Engineer: The target is an HNH nuclease from Streptomyces: MSMPSKWEIAQFWEQGRNRDEFAPHLSLVEPCCFACGWFSECWEEKTPRARWRRARLERAHIVPRSLGGPDTADNLLLLCRPCHEDSPDWADPRQMARWIATRAERPSKEVETFQAWFAAASEAPEFRDAVASVATEQNAQERVMDLLQGLMAQAGTHFAVGTSPGTRVAVLRTAAERIRSWDKHGMSDG

The starting design is a 63-residue minibinder: MTKKEKKEKIEDIEKQGKHLGEFLDAAFKDVAKEKGISDEEYEKRRDKAIKKALKKLIKEVKK

Predicted structure:
């Protein structure tokens, strides 16, 4: 059998039960290092498959091929070159999992930004509830993103620029209030 | 702003697409699946939202 593509490897782990163990930073939106979350700058490609194909990520065997490790997606990770060079070359797959767990605690700046917004979301659970109330609407993601961009612009910032934790929570709480009013606004004129 | 500076800022904005996509996944994906939206349909909606958001930011830079 041929070596799986990077896209096939990413899809396997995104859906896999061991995702948190071997690919804690994995997202199919943009190609990223499974260990540190560093993302490859190939976002201009139009399809996820093309983005993963062009990604500057290396296939890393969990169990090395020289020690009988198969060329199957369940034995392959995608790592940036520095993480691949630092990762263990070891017959026991538990050592790769342990190394990844440690490496993931020092993620890339991109992941740190994402984690900061997750922390804000945990302090603003009403945002998740509001999103859930509109999640099936065809345009919900566009409307929510447009709202968040507008609120960030009012704060003089946007997603990639550093913002205070308090500002991030305020943005999400304000967004939740606005999203809930969409239901009332759309039904209120009766 | 020079032509070169605008190009560099647009490239930085396009890099932000990953953060937007990951945030949308965190906010929507599990809930959409629970409510019966297929993964394929969810991903189409997500990618459309990301592209629209990036286009809006790029338009502001080009003013």
């Amino acid at each position: 059998m041929s070596m799986p593509s990077k896209w096939e490897i990413a899809q396997f782990w995104e859906q896999g039960r061991n995702r948190d163990e071997f690919a804690p930073h994995l997202s199919l939106v943009e190609p990223c290092c499974f260990a540190c979350g560093w993302f490859s700058e190939c976002w201009e490609e139009k399809t996820p498959r093309a983005r993963w194909r062009r990604a500057r990520l290396e296939r890393a065997h969990i169990v090395p091929r020289s020690l009988g490790g198969p060329d199957t997606a369940d034995n392959l990770l995608l790592l940036c070159r520095p993480c691949h060079e630092d990762s263990p070359d070891w017959a026991d797959p538990r050592q790769m999992a342990r190394w990844i767990a440690t490496r993931a605690e020092r993620p890339s700046k991109e992941v740190e930004t994402f984690q900061a917004w997750f922390a804000a979301a945990s302090e603003a659970p009403e945002f998740r509830d509001a999103v859930a109330s509109v999640a099936t609407e065809q345009n919900a993601q566009e409307r929510v993103m447009d709202l968040l961009q507008g609120l960030m612009a009012q704060a003089g910032t946007h997603f990639a620029v550093g913002t205070s934790p308090g500002t991030r929570v305020a943005v999400l709480r304000t967004a939740a209030e606005r999203i809930r009013s969409w239901d009332k606004h759309g039904m209120s004129d009766g | 702003m020079t032509k070169k500076e605008k190009k560099e800022k647009i490239e930085d904005i396009e890099k932000q697409g990953k953060h937007l996509g990951e945030f949308l996944d965190a906010a929507f994906k599990d809930v959409a699946k629970e409510k019966g939206i297929s993964d394929e349909e969810y991903e189409k909606r997500r990618d459309k939202a990301i592209k629209k958001a990036l286009k809006k930011l790029i338009k502001e830079v080009k003013k």

How does it sit?

Analyst: Every structure and outcome here is a computed prediction, with no assay behind it. The binder's first helix lays Leu20, Phe23, Leu24 and Phe28 against a largely hydrophobic target surface that includes Trp117, Phe127, Val144 and Met145. Its second helix adds salt bridges to the target's Glu142 and Asp146.

Engineer: The binder's Lys51, on the second helix, only grazes the target's Lys46. How would Lys51→Arg change engagement?

Analyst: Predicted engagement is essentially unchanged, so Lys51 stays. Arginine hydrogen-bonds to the target's Glu45 backbone but sits near the target's own Arg51, and the like charges may cancel the gain.

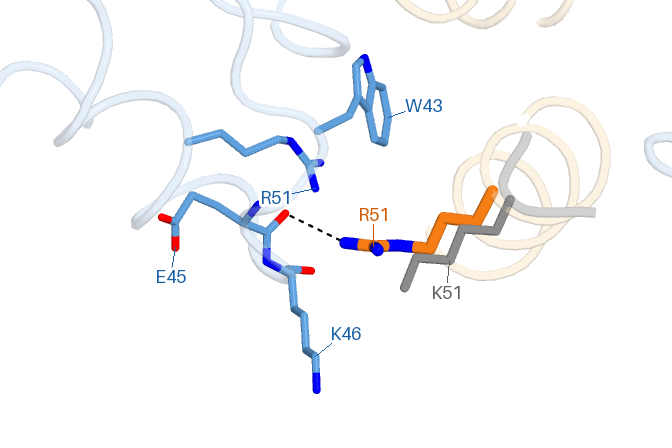
Lys51→Arg near the target's Glu45, Lys46 and Arg51, with the old side chain gray, the new one orange and target residues blue. Here and below, any dashes link polar atoms that lie close in one sampled model; the text counts only contacts that most of the models share.

Engineer: On the first helix, His19 rests against the target's Glu110 and Thr113. How does binding shift with His19→Val?

Analyst: Predicted binding shifts upward, making this the working design. Valine keeps both contacts and adds the target's Phe39 and Phe114. A compact, nonpolar side chain probably nests better beside those rings.

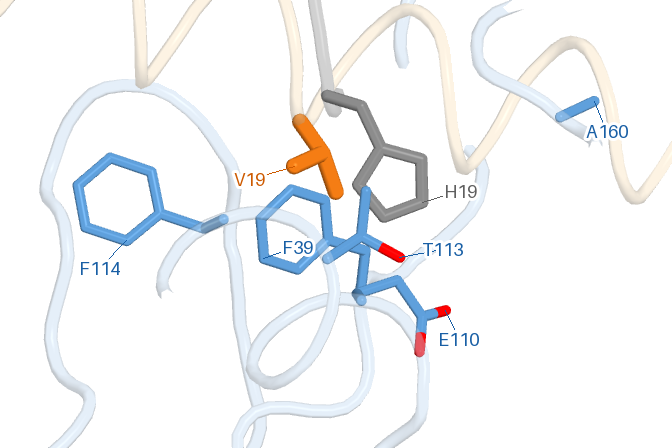
His19→Val with the target's Phe39, Glu110, Thr113 and Phe114.

Engineer: A turn earlier, Gln16 now hydrogen-bonds to the target's Thr113 and touches Phe159 and Ala160. Does Gln16→Asn bind more tightly than the working design?

Analyst: No, about as tightly in the prediction, and Gln16 stays. The shorter amide keeps only the Phe159 contact, yet losing the hydrogen bond has no evident cost here.

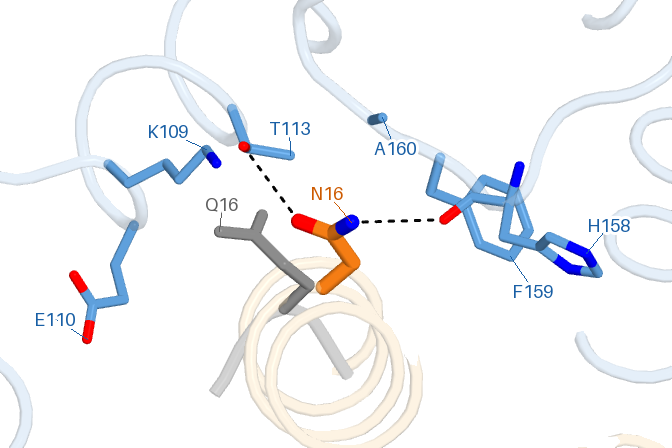
Gln16→Asn with the target's Thr113, Phe159 and Ala160.

Engineer: Farther along, Ala26 has no steady partner, while Val31 touches the target's Ala132 and Ala135. With Ala26→Asp + Val31→Pro, should we expect improvement?

Analyst: Yes, improvement is expected, and both join the working design. Aspartate makes a salt bridge and a backbone hydrogen bond with the target's Arg128, while proline retains only Ala135. The charge pair may help, as may proline's rigidity, but this step cannot separate them.

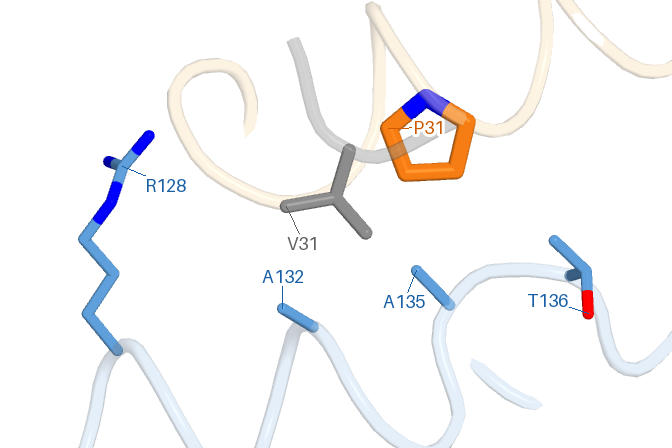
Val31→Pro with the target's Ala132 and Ala135.

Engineer: Ala27 touches the target's Val131, and Phe28 lies among Val131, Ala135, Ala140, Gln141 and Val144. Would Ala27→Ile + Phe28→Trp make the complex more or less stable?

Analyst: Much less stable in the prediction, so neither is kept. Tryptophan has the same neighbors and isoleucine adds the target's Arg128, but the binder's Asp12 and Lys15 lose contacts. The extra bulk may nudge the helix out of place, though either mutation could be responsible.

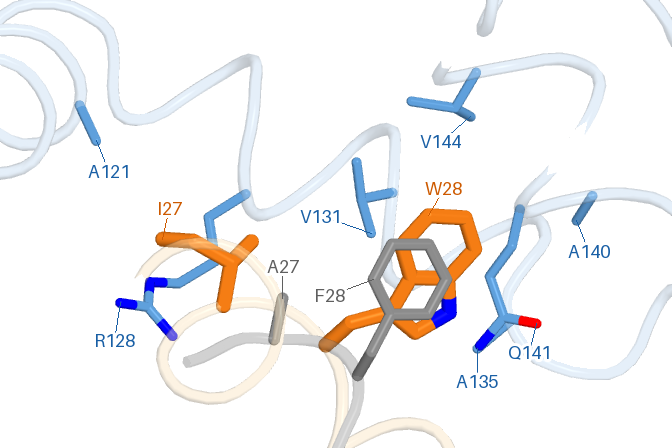
Ala27→Ile + Phe28→Trp with the target's Arg128, Val131, Ala135 and Val144.

Engineer: Gln16 still hydrogen-bonds to the target's Thr113 and touches Phe159. How would Gln16→Asn change engagement in the current working design?

Analyst: It weakens predicted engagement, so Gln16 remains. Asparagine merely brushes the target's Thr113, Phe159 and Val161, apparently too short to hold them. The contacts don't fully explain why it was tolerated before Asp26 and Pro31 arrived.

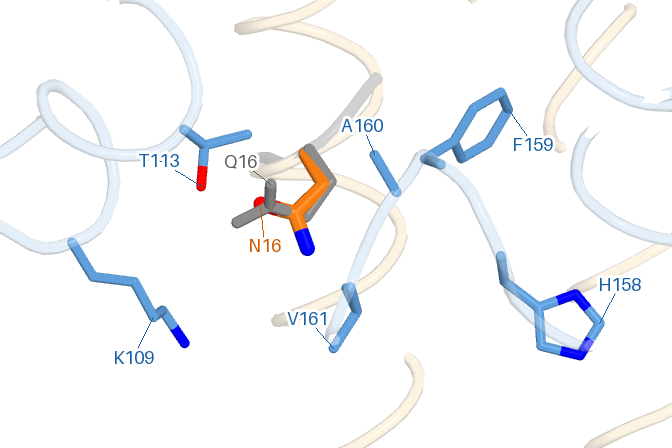
Gln16→Asn with the target's Thr113, Phe159 and Val161.

Engineer: Next door, Lys15 forms salt bridges with the target's Glu41 and Glu110 and hydrogen-bonds to the Phe39 backbone. Does Lys15→Arg shift binding?

Analyst: Predicted binding shifts sharply downward, and Lys15 stays. Arginine loses all those interactions and lies against the target's Trp38 and positively charged Arg56. The site seems to need lysine's shape as well as its charge.

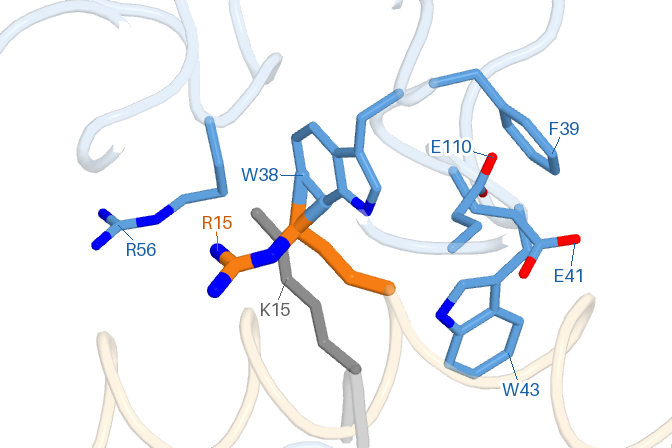
Lys15→Arg with the target's Trp38, Glu41, Arg56 and Glu110.

Engineer: In the middle of the first helix, Leu24 meets the target's Phe127, Val144, Met145 and Leu148. Does Leu24→Met bind more tightly?

Analyst: No, less tightly by prediction, so leucine remains. Methionine keeps Val144 and Met145 but loses the other two. Leucine's branched end probably fills this hollow better than a flexible, unbranched chain.

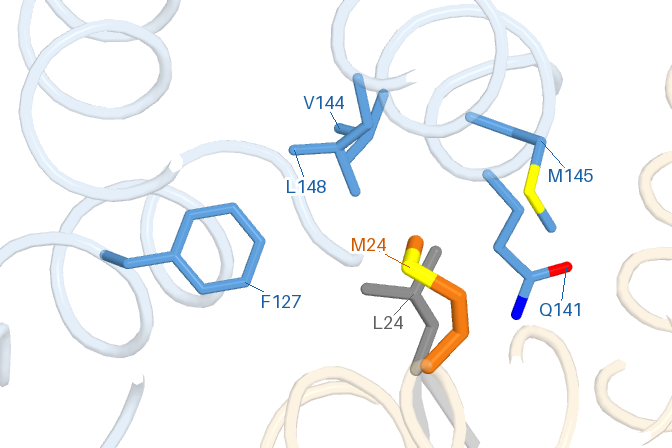
Leu24→Met with the target's Phe127, Val144, Met145 and Leu148.

Engineer: Back at Gln16, with its hydrogen bond to the target's Thr113, should we expect improvement from Gln16→Leu?

Analyst: No, expect a steep decline, and the mutation is dropped. Leucine touches the target's Phe159 and Ala160 but cannot make that hydrogen bond, and the binder's Asp12 and Lys15 each lose a salt bridge. In this design, glutamine's reach and polar tip both appear useful.

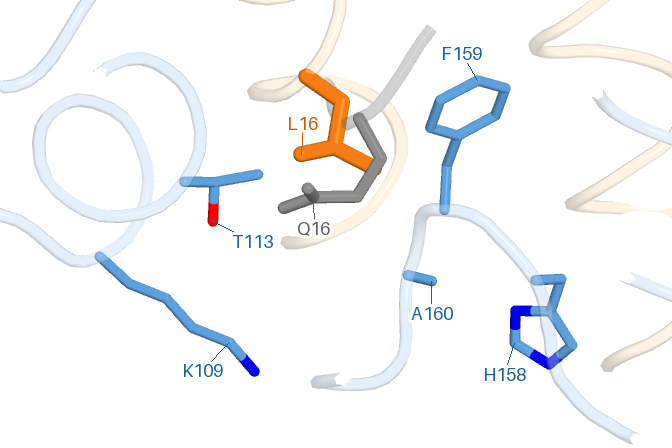
Gln16→Leu with the target's Thr113, Phe159 and Ala160.

Engineer: Asp12, early in the first helix, pairs with the target's Lys109. Would Asp12→Tyr leave the complex more or less stable?

Analyst: It is modelled as far less stable, so Asp12 stays. The binder shifts, tyrosine lands on the target's Glu30 and Trp43, and the binder's Lys15 loses Phe39 and Glu41. The original salt bridge likely helps position this end of the helix.

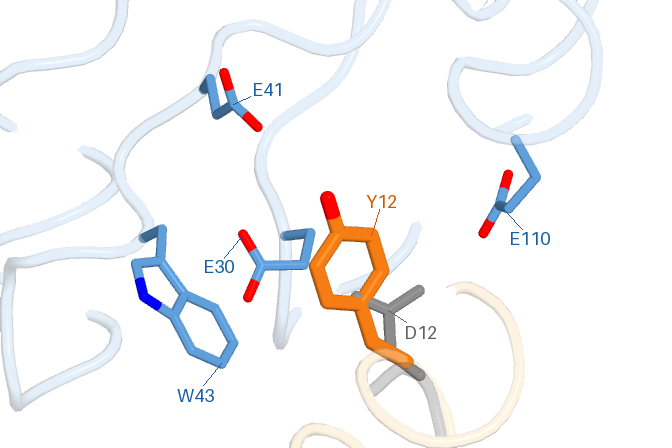
Asp12→Tyr, with the old binder laid onto the new pose, near the target's Glu30 and Trp43.

Engineer: Phe23 is surrounded by the target's Phe114, Trp117, Phe118, Ala121, Phe127 and Leu172. What does Phe23→Met do to engagement?

Analyst: It greatly weakens predicted engagement and is not kept. Methionine holds only Trp117, and the binder moves. A broad, flat ring seems necessary to span this aromatic pocket.

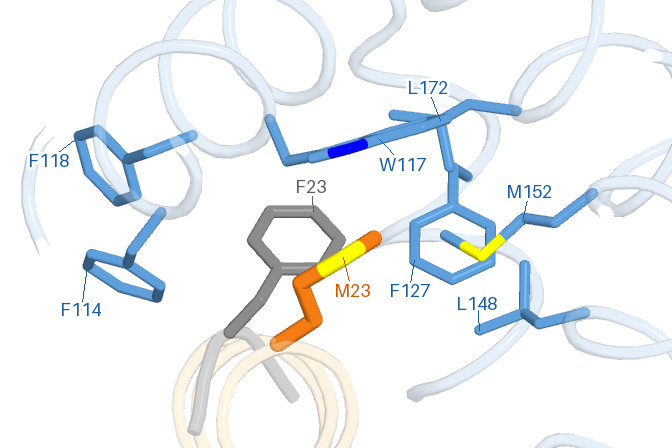
Phe23→Met with the target's Phe114, Trp117, Phe118 and Phe127.

Engineer: Leu24 still lies against the target's Phe127, Val144, Met145 and Leu148. Which way, if any, does Leu24→Tyr shift binding?

Analyst: Far downward in the prediction, so Leu24 stays. No reliable pose emerges, leaving the new contacts unknown. Plausibly, a large ring with a hydroxyl fits poorly in a nonpolar hollow that suits leucine.

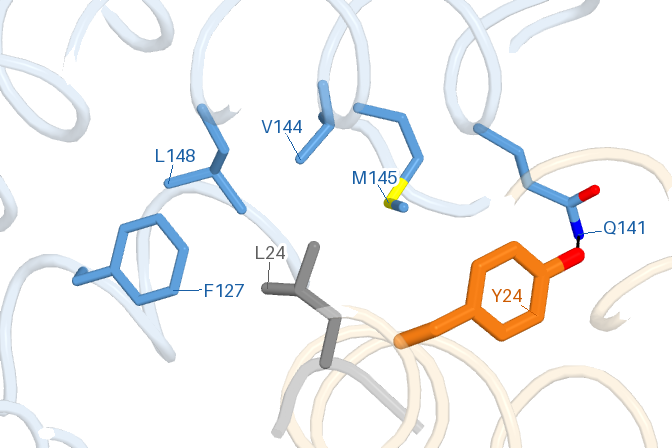
Leu24→Tyr with the target's Phe127, Val144, Met145 and Leu148.

Engineer: Returning to Phe23 in the target's aromatic pocket, does Phe23→Val bind more tightly?

Analyst: No, predicted binding is much weaker, and phenylalanine remains. Valine reaches only the target's Phe114 and Trp117. As with methionine, hydrophobicity apparently cannot make up for the missing ring.

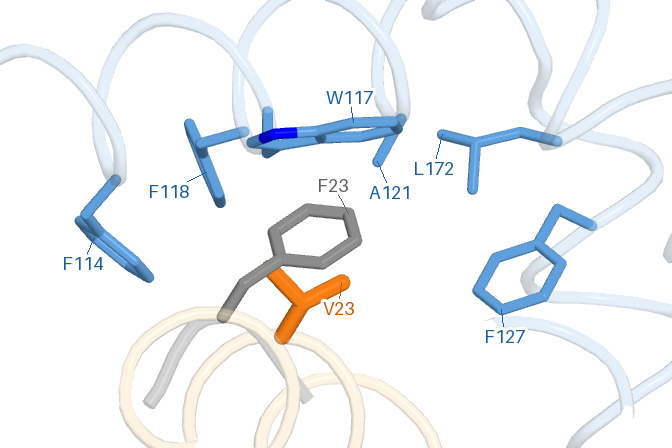
Phe23→Val with the target's Phe114, Trp117, Phe127 and Leu172.

Engineer: Val19 sits among the target's Phe39, Glu110, Thr113 and Phe114. Should Val19→Tyr improve the binder?

Analyst: No, a large decline is expected, so Val19 stays. Tyrosine hydrogen-bonds to the target's Gly37 backbone and reaches Val111, but loses Thr113, while the binder's Asp12 and Pro31 lose their partners. With histidine also trailing valine, this site probably prefers something small and nonpolar.

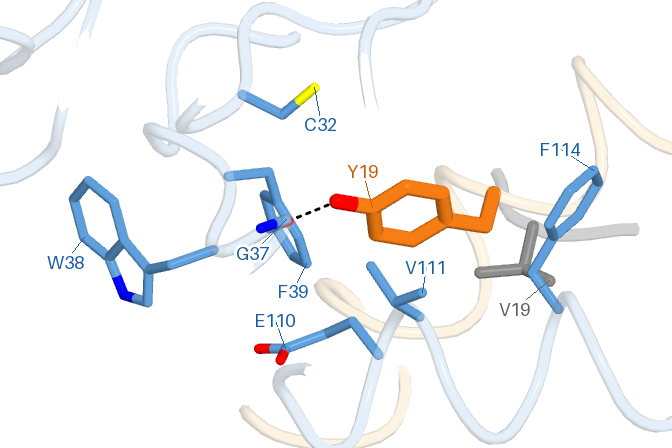
Val19→Tyr with the target's Gly37, Phe39, Val111 and Phe114.

Engineer: On the same helix, Glu14 touches and hydrogen-bonds to the target's Trp43. Is the complex more or less stable with Glu14→Lys?

Analyst: About equally stable, as modelled, so Glu14 is retained. Lysine still rests on Trp43 without the hydrogen bond, suggesting that neither that bond nor the charge matters much.

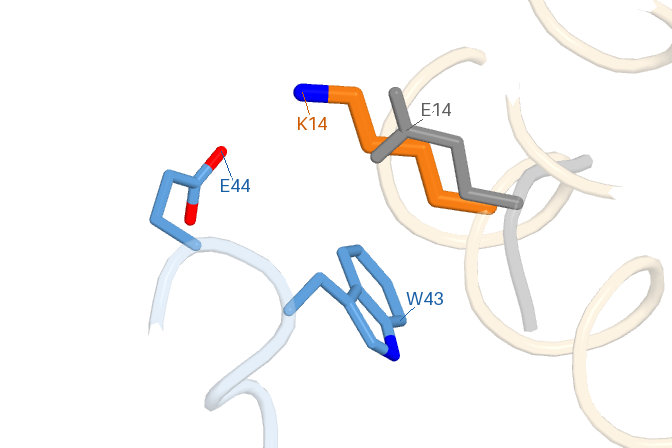
Glu14→Lys with the target's Trp43 and Glu44.

Engineer: On the second helix, Lys48 forms a salt bridge with the target's Glu142. How would Lys48→Arg affect engagement?

Analyst: It leaves predicted engagement about the same, and Lys48 stays. Arginine makes the same bridge, so unlike position 15, this site seems to accept either positive side chain.

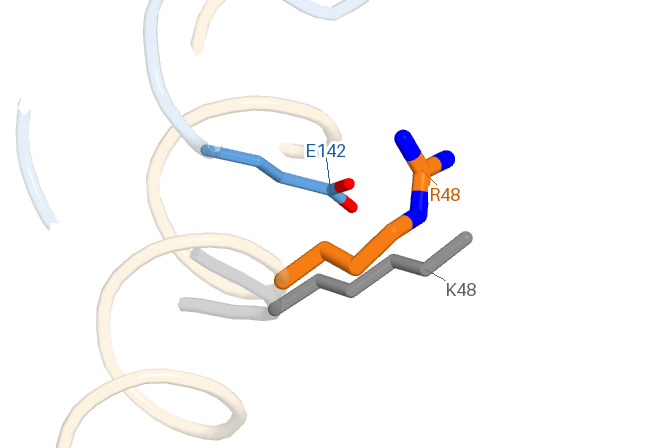
Lys48→Arg with the target's Glu142.

Engineer: On the first helix, Glu22 hydrogen-bonds to the target's Ser27 and touches Phe114. How does binding shift with Glu22→Tyr?

Analyst: Upward in the prediction, and it enters the working design. Tyrosine lies against the target's Val29, Glu30 and Phe39 and hydrogen-bonds to Glu30, although the binder's Lys15 loses its bridge to Glu41. The ring probably covers this loop surface better while removing a negative charge near an acidic residue.

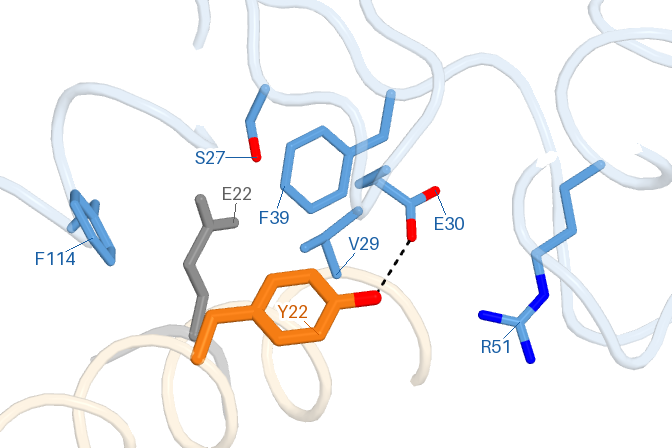
Glu22→Tyr with the target's Ser27, Val29, Glu30 and Phe39.

Engineer: Which design is best overall?

Analyst: The one carrying His19→Val + Glu22→Tyr + Ala26→Asp + Val31→Pro: MTKKEKKEKIEDIEKQGKVLGYFLDDAFKDPAKEKGISDEEYEKRRDKAIKKALKKLIKEVKK

It is predicted to bind far better than the start, with a confidently modelled interface.

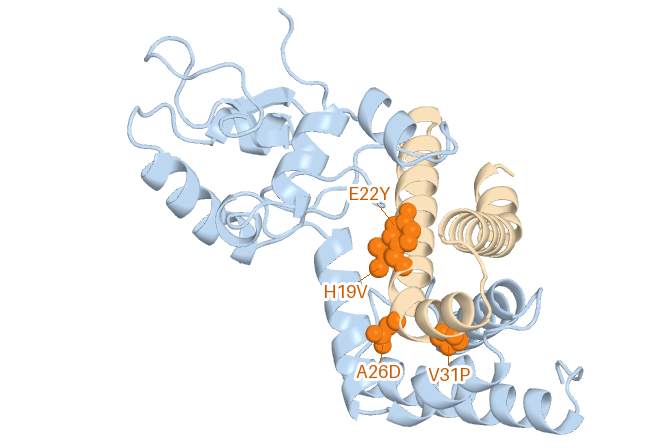
The final complex, with the target pale blue, the binder pale orange and side chains that differ from the start as orange spheres.

Engineer: So what does this target want from a binder?

Analyst: The predictions favor a first helix with closely fitted hydrophobic side chains: phenylalanine at 23 in the aromatic pocket, leucine at 24 beside it, and compact valine at 19. Tyrosine at 22 suits the target's loop surface around Glu30. Ala27 and Phe28 fare better than the bulkier pair.

Around that core, they favor Asp12 facing the target's Lys109, Lys15 facing Glu110, and Gln16 reaching Thr113. Asp26, paired with the target's Arg128, and Pro31 are supported only together. Positions 14, 48 and 51 tolerate the one substitution seen at each.

They argue against giving up the ring at 23, putting tyrosine at 12, 19 or 24, or assuming that a similar residue will do at 15, 16 or 24. A new contact seems to offer little when it comes at the expense of established ones along the helix.